# Fitting a minibinder to an archaeal SCP2 domain

The surface this binder covers is a largely hydrophobic patch, edged with charged side chains, on an SCP2 domain-containing protein from Archaea.

Target sequence: MTEAKTPKEVFEKVLPNRFKPEKAEGIDVTVQINITGPNGGEWVVTIKDQKLEAREGTDPSPKLELKIAEADFVDLMNGEMSGEKAFITGKLKFKGDVGLALKLKEMGFL

Starting binder, with 64 residues and three helices: SPQEDDARVLRESPSEAEARRAARRFVRKYLLPEQEADPDGDPQEEEQQVEYLVLLWREWKAAQ

Modelled complex:
């Protein structure tokens, strides 16, 4: 059983396998994910044509921005903490289209 | 914890109107504790967080 230990491993291994393309019909969005900490970074996730791609970088006008510390991001993606708990405890912050945050959960992101 | 207890009160709200009121109290108490009146402040940030909690409440109710 493989768990991600860093945000980069999450984007490379965990997120592509969690993504549920059947839940992303009609979705064409860009999500900015900013992760604080020494192994963090700025990541852009695009979802279009029921496909997910992730890259390091920034987008000038993302539909949704997420901010989270690297340890919390890894815990969230490894299933140690739910997205709901992360938000309610203030560890996950987002700005923008809040309805998209729920759709991200359905697609397997959160 | 008091924060988890207050989250449970929101989750158990019997209507959307009550959920929205509970969500606003929760946001003001725990998620924006240092928010001050600020002419350049973003009041939409409070409303976004309230709206997200109401959407979560709807999801919780639909799962019953």
């Amino acid at each position: 059983m493989t768990e991600a230990k860093t945000p980069k491993e999450v984007f490379e291994k965990v997120l592509p396998n969690r993504f549920k393309p059947e839940k992303a019909e009609g979705i064409d969005v860009t999500v900015q994910i900013n992760i604080t900490g020494p192994n963090g970074g700025e990541w852009v996730v695009t979802i279009k044509d029921q496909k997910l791609e992730a890259r390091e970088g920034t987008d000038p006008s993302p539909k949704l921005e997420l901010k989270i510390a690297e340890a919390d991001f890894v815990d969230l993606m490894n299933g140690e903490m739910s997205g709901e708990k992360a938000f309610i405890t203030g560890k996950l912050k987002f700005k923008g289209d809040v309805g998209l945050a729920l759709k991200l959960k359905e697609m397997g992101f959160l | 914890s008091p924060q988890e207890d207050d989250a449970r009160v929101l989750r158990e709200s019997p209507s959307e109107a009550e959920a929205r009121r509970a969500a606003r109290r929760f946001v003001r108490k725990y998620l924006l504790p240092e928010q001050e009146a600020d002419p350049d402040g973003d009041p939409q940030e409070e409303e976004q967080q309230v709206e997200y909690l109401v959407l979560l409440w709807r999801e919780w109710k639909a799962a019953q």

At the start, binder helix 3 lies across the patch, with its Tyr52 against target Phe87, Phe94, Val98, Ala101 and Leu102. Helices 1 and 2 meet target Ile88.

Every structure and binding outcome here is computed, and none is measured. Each mutant is made from the baseline, the best design so far, and compared with it.

## Mutant 1: Gln3 to Arg

Against the target, the Arg3 form is predicted to perform on a par with the baseline, which stays. In helix 1, Gln3 hydrogen-bonds to the backbone of target Ile88. Arginine also bonds to the Phe87 backbone and rests against Ile88 and Thr89, but binder Leu55 loses target Val98, possibly offsetting the gain.

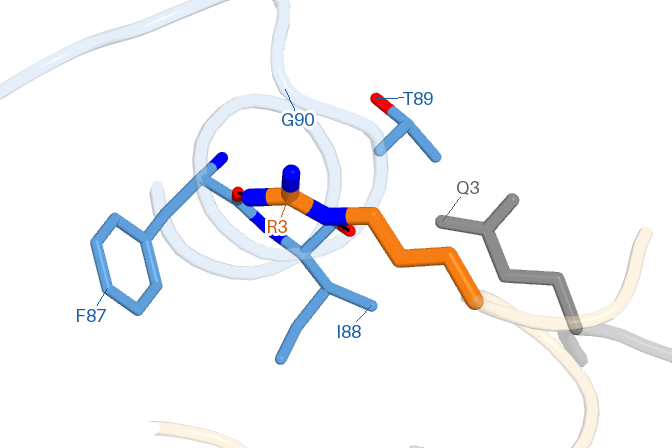
Gln3 (gray) to Arg (orange), with target Phe87, Ile88, Thr89 and Gly90 in blue. In every panel, a dashed line is a polar contact in that particular model; the text goes by what most predictions agree on, which may be fewer bonds.

## Mutant 2: Ser15 to Thr

Ser15 to Thr versus the baseline comes out equivalent in the prediction. Neither side chain makes lasting contact with the target from this loop, and serine stays.

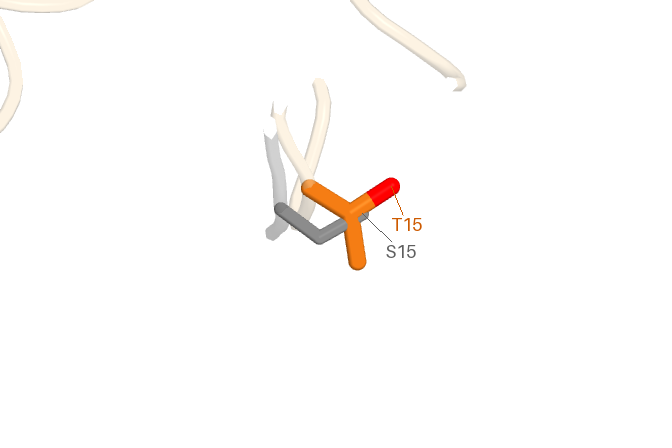
Ser15 to Thr, with no target residue near enough to draw.

## Mutant 3: Glu51 to Gln

With Glu51 to Gln, the design is expected to bind much like the baseline. Both side chains lean from helix 3 onto target Val98, a contact that apparently needs no charge. Glutamate remains.

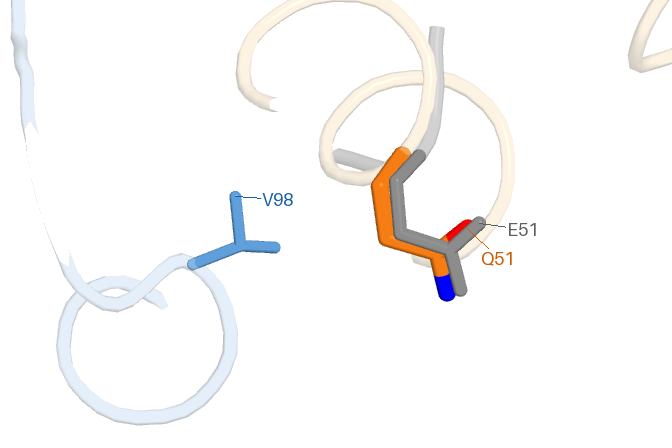
Glu51 to Gln beside target Val98.

## Mutant 4: Leu31 to Phe

The Phe31 form is modelled as performing about as well as the baseline. This helix 2 position touches target Phe87 either way, so an aromatic ring seems to add little, and leucine is retained.

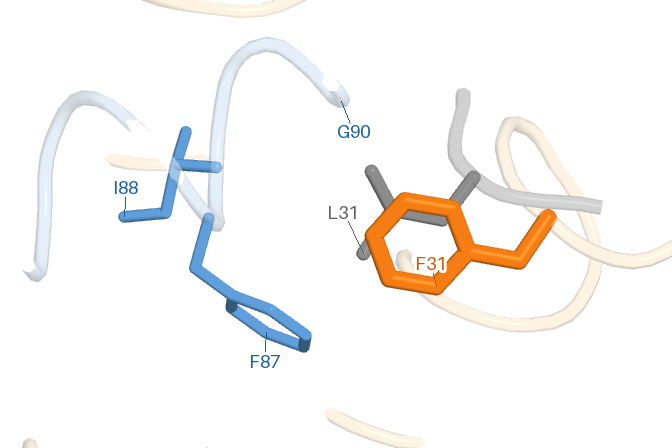
Leu31 to Phe near target Phe87, Ile88 and Gly90.

## Mutant 5: Tyr52 to Ile and Leu56 to Phe

Set against the baseline, this helix 3 pair is computed to be equivalent and is not kept. Ile52 holds target Phe87 and Val98 but gives up Phe94, Ala101 and Leu102, and binder Leu55 loses Val98. Phe56 keeps target Glu84 and adds Phe87. One substitution may compensate for the other, but neither is tested alone.

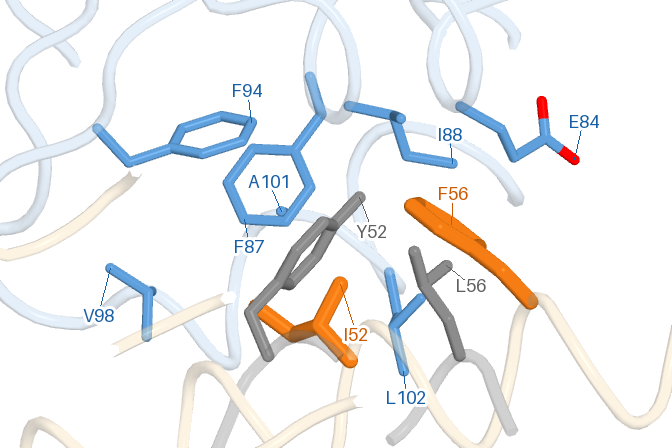
Tyr52 to Ile and Leu56 to Phe among target residues including Glu84, Phe87, Phe94 and Val98.

## Mutant 6: Trp60 to Asn

With Trp60 to Asn, predicted binding matches the baseline, which stands. The helix 3 tryptophan lies against target Glu84 and hydrogen-bonds to it, whereas asparagine has no stable partner. Those interactions therefore appear dispensable.

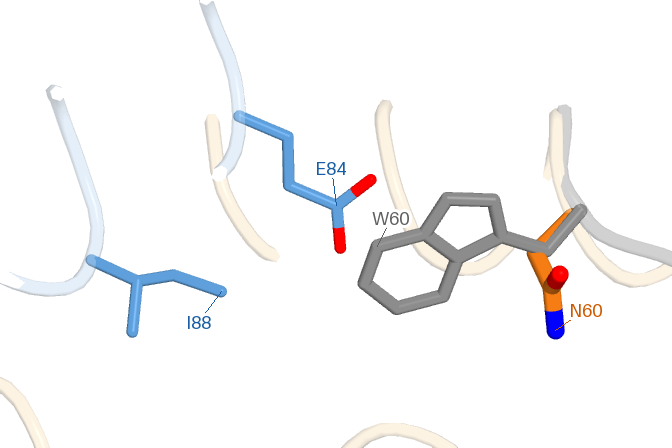
Trp60 to Asn near target Glu84 and Ile88.

## Mutant 7: Glu59 to Gln

The Gln59 form is predicted to perform level with the baseline and is set aside. On helix 3, Glu59 forms a salt bridge with target Lys105 but sits near the negative Glu84. Glutamine only grazes Leu102 and Lys105, while binder Gln48 gains target Gly96. Removing an attraction and a repulsion together may cancel out.

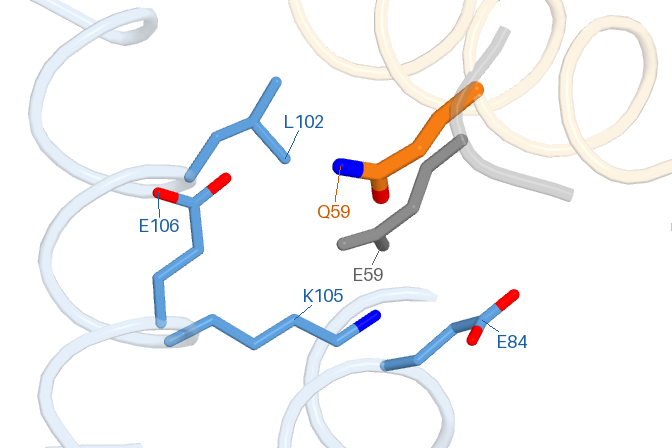
Glu59 to Gln with target Glu84, Leu102, Lys105 and Glu106.

## Mutant 8: Gln48 to Ser

Gln48 to Ser versus the baseline comes out far better in the prediction. From helix 3, glutamine only brushes target Lys95, Gly96 and Val98. Serine settles against Lys95 and hydrogen-bonds to the Gly96 backbone.

Elsewhere, binder Leu32 meets target Lys93, while binder Asp42 forms a salt bridge with Lys95 and Gln44 rests against it. The shorter side chain probably lets this region approach the target's strand. Ser48 enters the baseline.

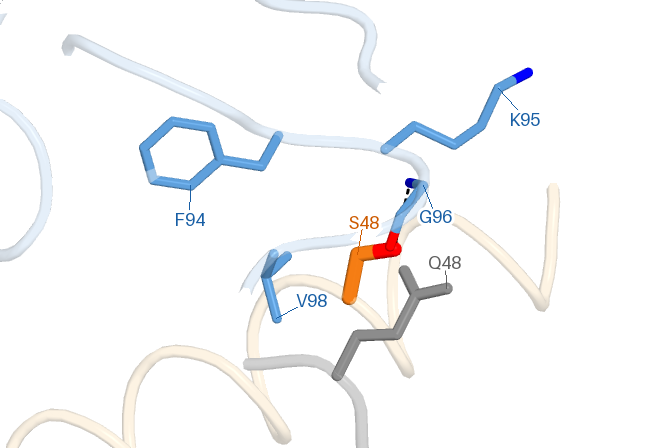
Gln48 to Ser beside target Phe94, Lys95, Gly96 and Val98.

## Mutant 9: Gln44 to Glu and Glu46 to Leu

With these helix 3 substitutions, the design is expected to bind more tightly than the baseline, and both are kept. Position 44 still touches target Lys95, and position 46 has no lasting contact in either form. A negative charge near the lysine could help, but the credit cannot be divided.

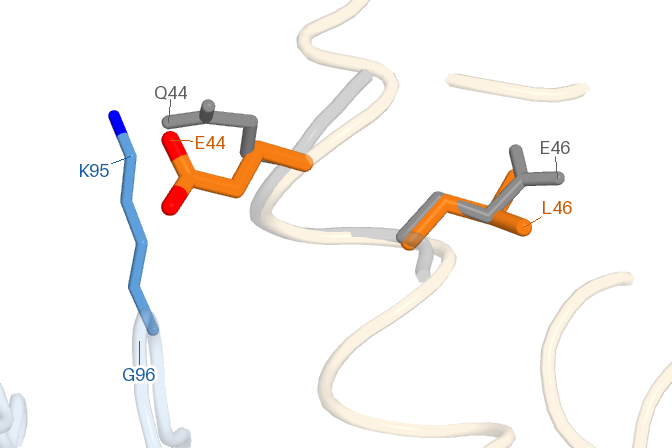
Gln44 to Glu and Glu46 to Leu, with target Lys95 and Gly96.

## Mutant 10: Gln35 to Leu

Against the target, the Leu35 form is predicted to perform far worse than the baseline and is dropped. Neither loop residue engages the target steadily, yet binder Leu31 loses target Phe87, and Leu32 and Gln49 lose target Lys93. Binder Ala7 and Asp42 gain packing against Ile88 and Lys95, respectively. The effect looks indirect, perhaps through the loop's shape.

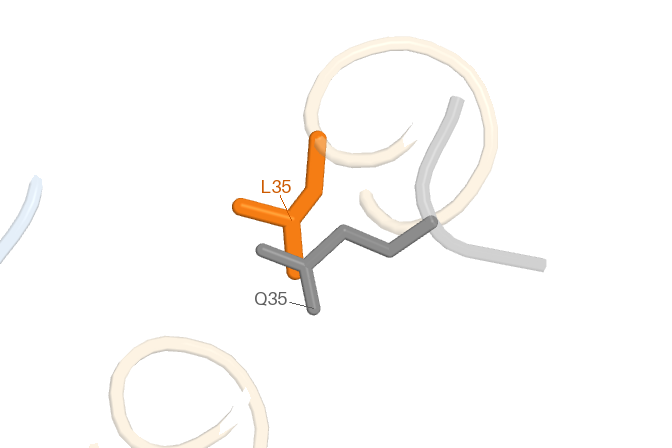
Gln35 to Leu, with the old binder laid onto the new pose and no target residue near enough to draw.

## Mutant 11: Gln3 to Arg

Compared with the current baseline, Gln3 to Arg is again computed to be equivalent. Arginine keeps the bond to the target's Ile88 backbone and adds contact with Thr89, to no evident benefit. Glutamine stays.

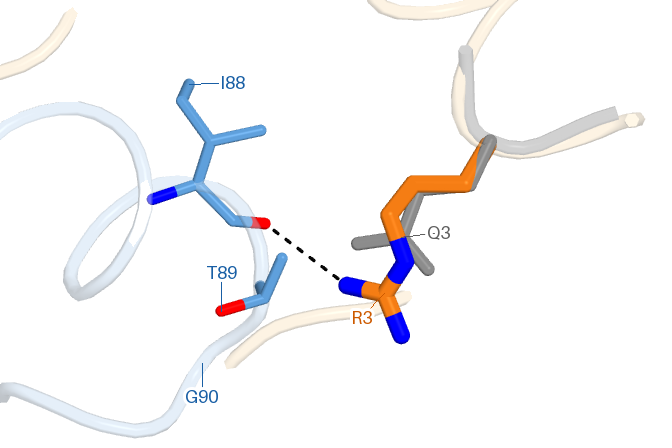
Gln3 to Arg near target Ile88, Thr89 and Gly90.

## Mutant 12: Gln3 to Ser

With Gln3 to Ser, predicted binding is tighter than the baseline's, and serine is adopted. It preserves the backbone hydrogen bond to target Ile88 and also nestles against that residue, as binder Ala7 now does too. A small polar side chain may let helix 1 sit closer.

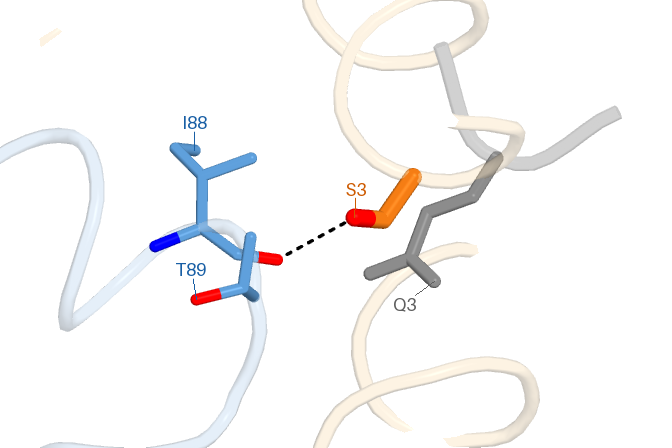
Gln3 to Ser beside target Ile88 and Thr89.

## Mutant 13: Leu31 to Tyr

The Tyr31 form is modelled as performing worse than the baseline, so leucine remains. Tyrosine still touches target Phe87, bonds to its backbone and reaches Lys93. Binder Glu34 gains a salt bridge to Lys93, and Asp42 and Glu45 gain packing against target Lys95, while Leu32 loses Lys93. These mostly added contacts do not explain the result.

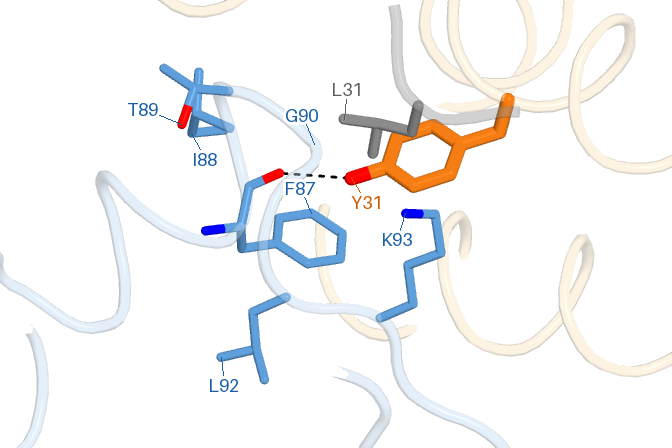
Leu31 to Tyr among target residues including Phe87, Gly90 and Lys93.

## Mutant 14: Ser3 to Val

Ser3 to Val versus the baseline comes out worse in the prediction and is discarded. Valine, which lacks a hydroxyl, loses the hydrogen bond and scarcely reaches target Ile88, a plausible cause. Binder Glu59 also loses its salt bridge to target Lys105.

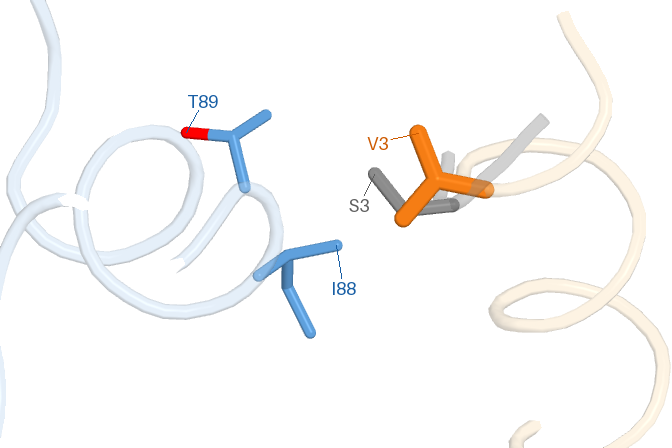
Ser3 to Val beside target Ile88 and Thr89.

## Mutant 15: Gln49 to Asn

With Gln49 to Asn, the design is expected to bind more tightly than the baseline, which it replaces. The shorter helix 3 amide lets go of target Lys93 but keeps Phe87, Phe94 and a hydrogen bond to the Phe94 backbone. Binder Leu31 gains target Gly90 and Lys93, although Ser3 loses its packing against Ile88. Making the same bond with less reach may give a snugger fit.

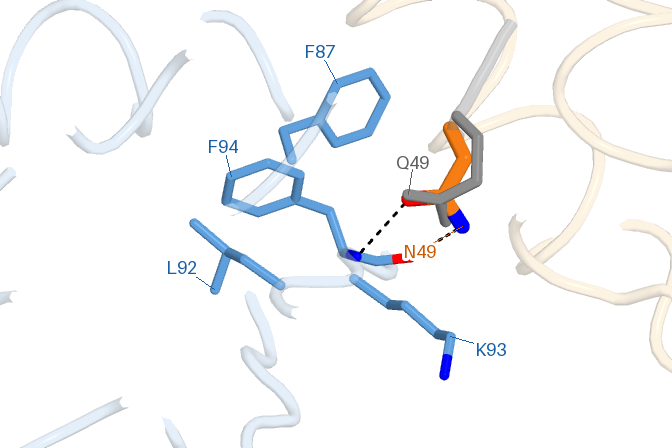
Gln49 to Asn with target Phe87, Leu92, Lys93 and Phe94.

## Mutant 16: Asp42 to Val and Glu44 to Gln

This doubly substituted form is predicted to perform far worse than the baseline and is not kept. Beforehand, loop residue Asp42 forms a salt bridge with target Lys95, and Glu44 lies against that lysine. The mutant cannot be placed reliably, so its contacts are unknown. Losing both negative charges is a plausible cause, though neither substitution is isolated.

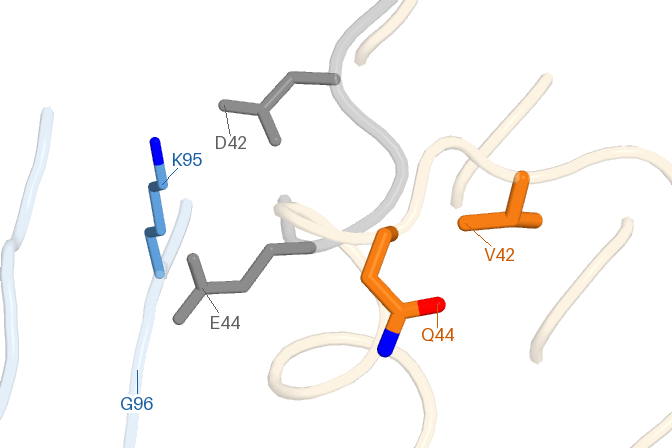
Asp42 to Val and Glu44 to Gln, laid onto the earlier design's pose, with target Lys95 and Gly96.

## Mutant 17: Ser3 to Tyr

Relative to the baseline, Ser3 to Tyr is computed to be worse, and serine stays. The bond to the target's Ile88 backbone survives, but binder Glu4 loses target Thr89, Ala7 loses Ile88, and Leu31 trades Gly90 for Ile88. The bulky ring may displace helix 1.

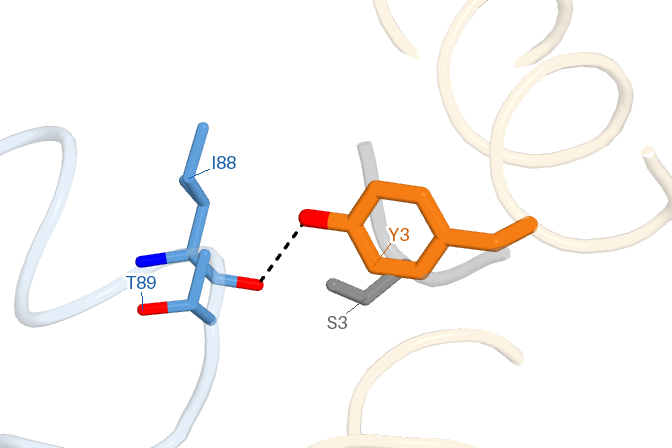
Ser3 to Tyr beside target Ile88 and Thr89.

## What this target wants from a binder

The best design carries Gln3 to Ser, Gln44 to Glu, Glu46 to Leu, Gln48 to Ser and Gln49 to Asn. It is predicted to be far better than the start, with a confidently modelled interface.

Final sequence: SPSEDDARVLRESPSEAEARRAARRFVRKYLLPEQEADPDGDPEELESNVEYLVLLWREWKAAQ

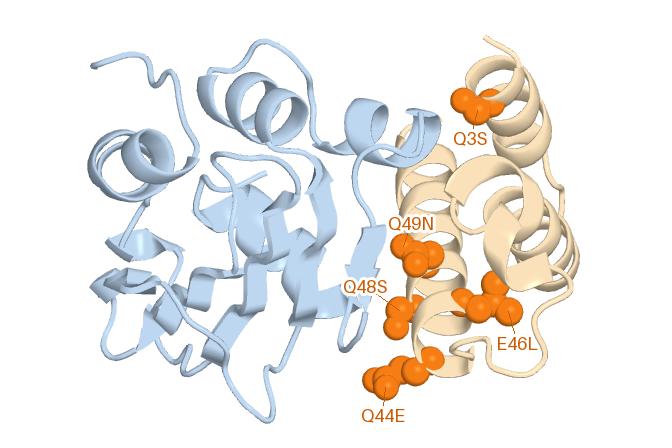
The final complex, with the target pale blue, the binder pale orange and side chains that differ from the start as orange spheres.

The predictions favor a hydrophobic center bordered by short polar side chains that reach the target's backbone. Binder Leu31, Tyr52, Leu53 and Leu56 surround target Phe87, Ala7 and Phe26 cover Ile88, and Tyr52 and Leu55 cover Val98 and Leu102. Binder Ser48, Asn49 and Ser3 hydrogen-bond to the backbones of target Gly96, Phe94 and Ile88, respectively. Each replaces a longer glutamine, with the largest predicted gain at position 48.

The predictions also appear to favor acidic residues facing the lysines of the target's strands. Binder Asp42, Glu44 and Glu45 gather around Lys95, and Glu45 forms a salt bridge with target Lys67.

They disfavor neutralizing binder positions 42 and 44 together, valine or tyrosine at 3, tyrosine at 31, and leucine at loop position 35, even though that position has no steady contact with the target. Extra contacts alone do not reliably improve predicted binding, so judge each substitution by what happens across the whole interface.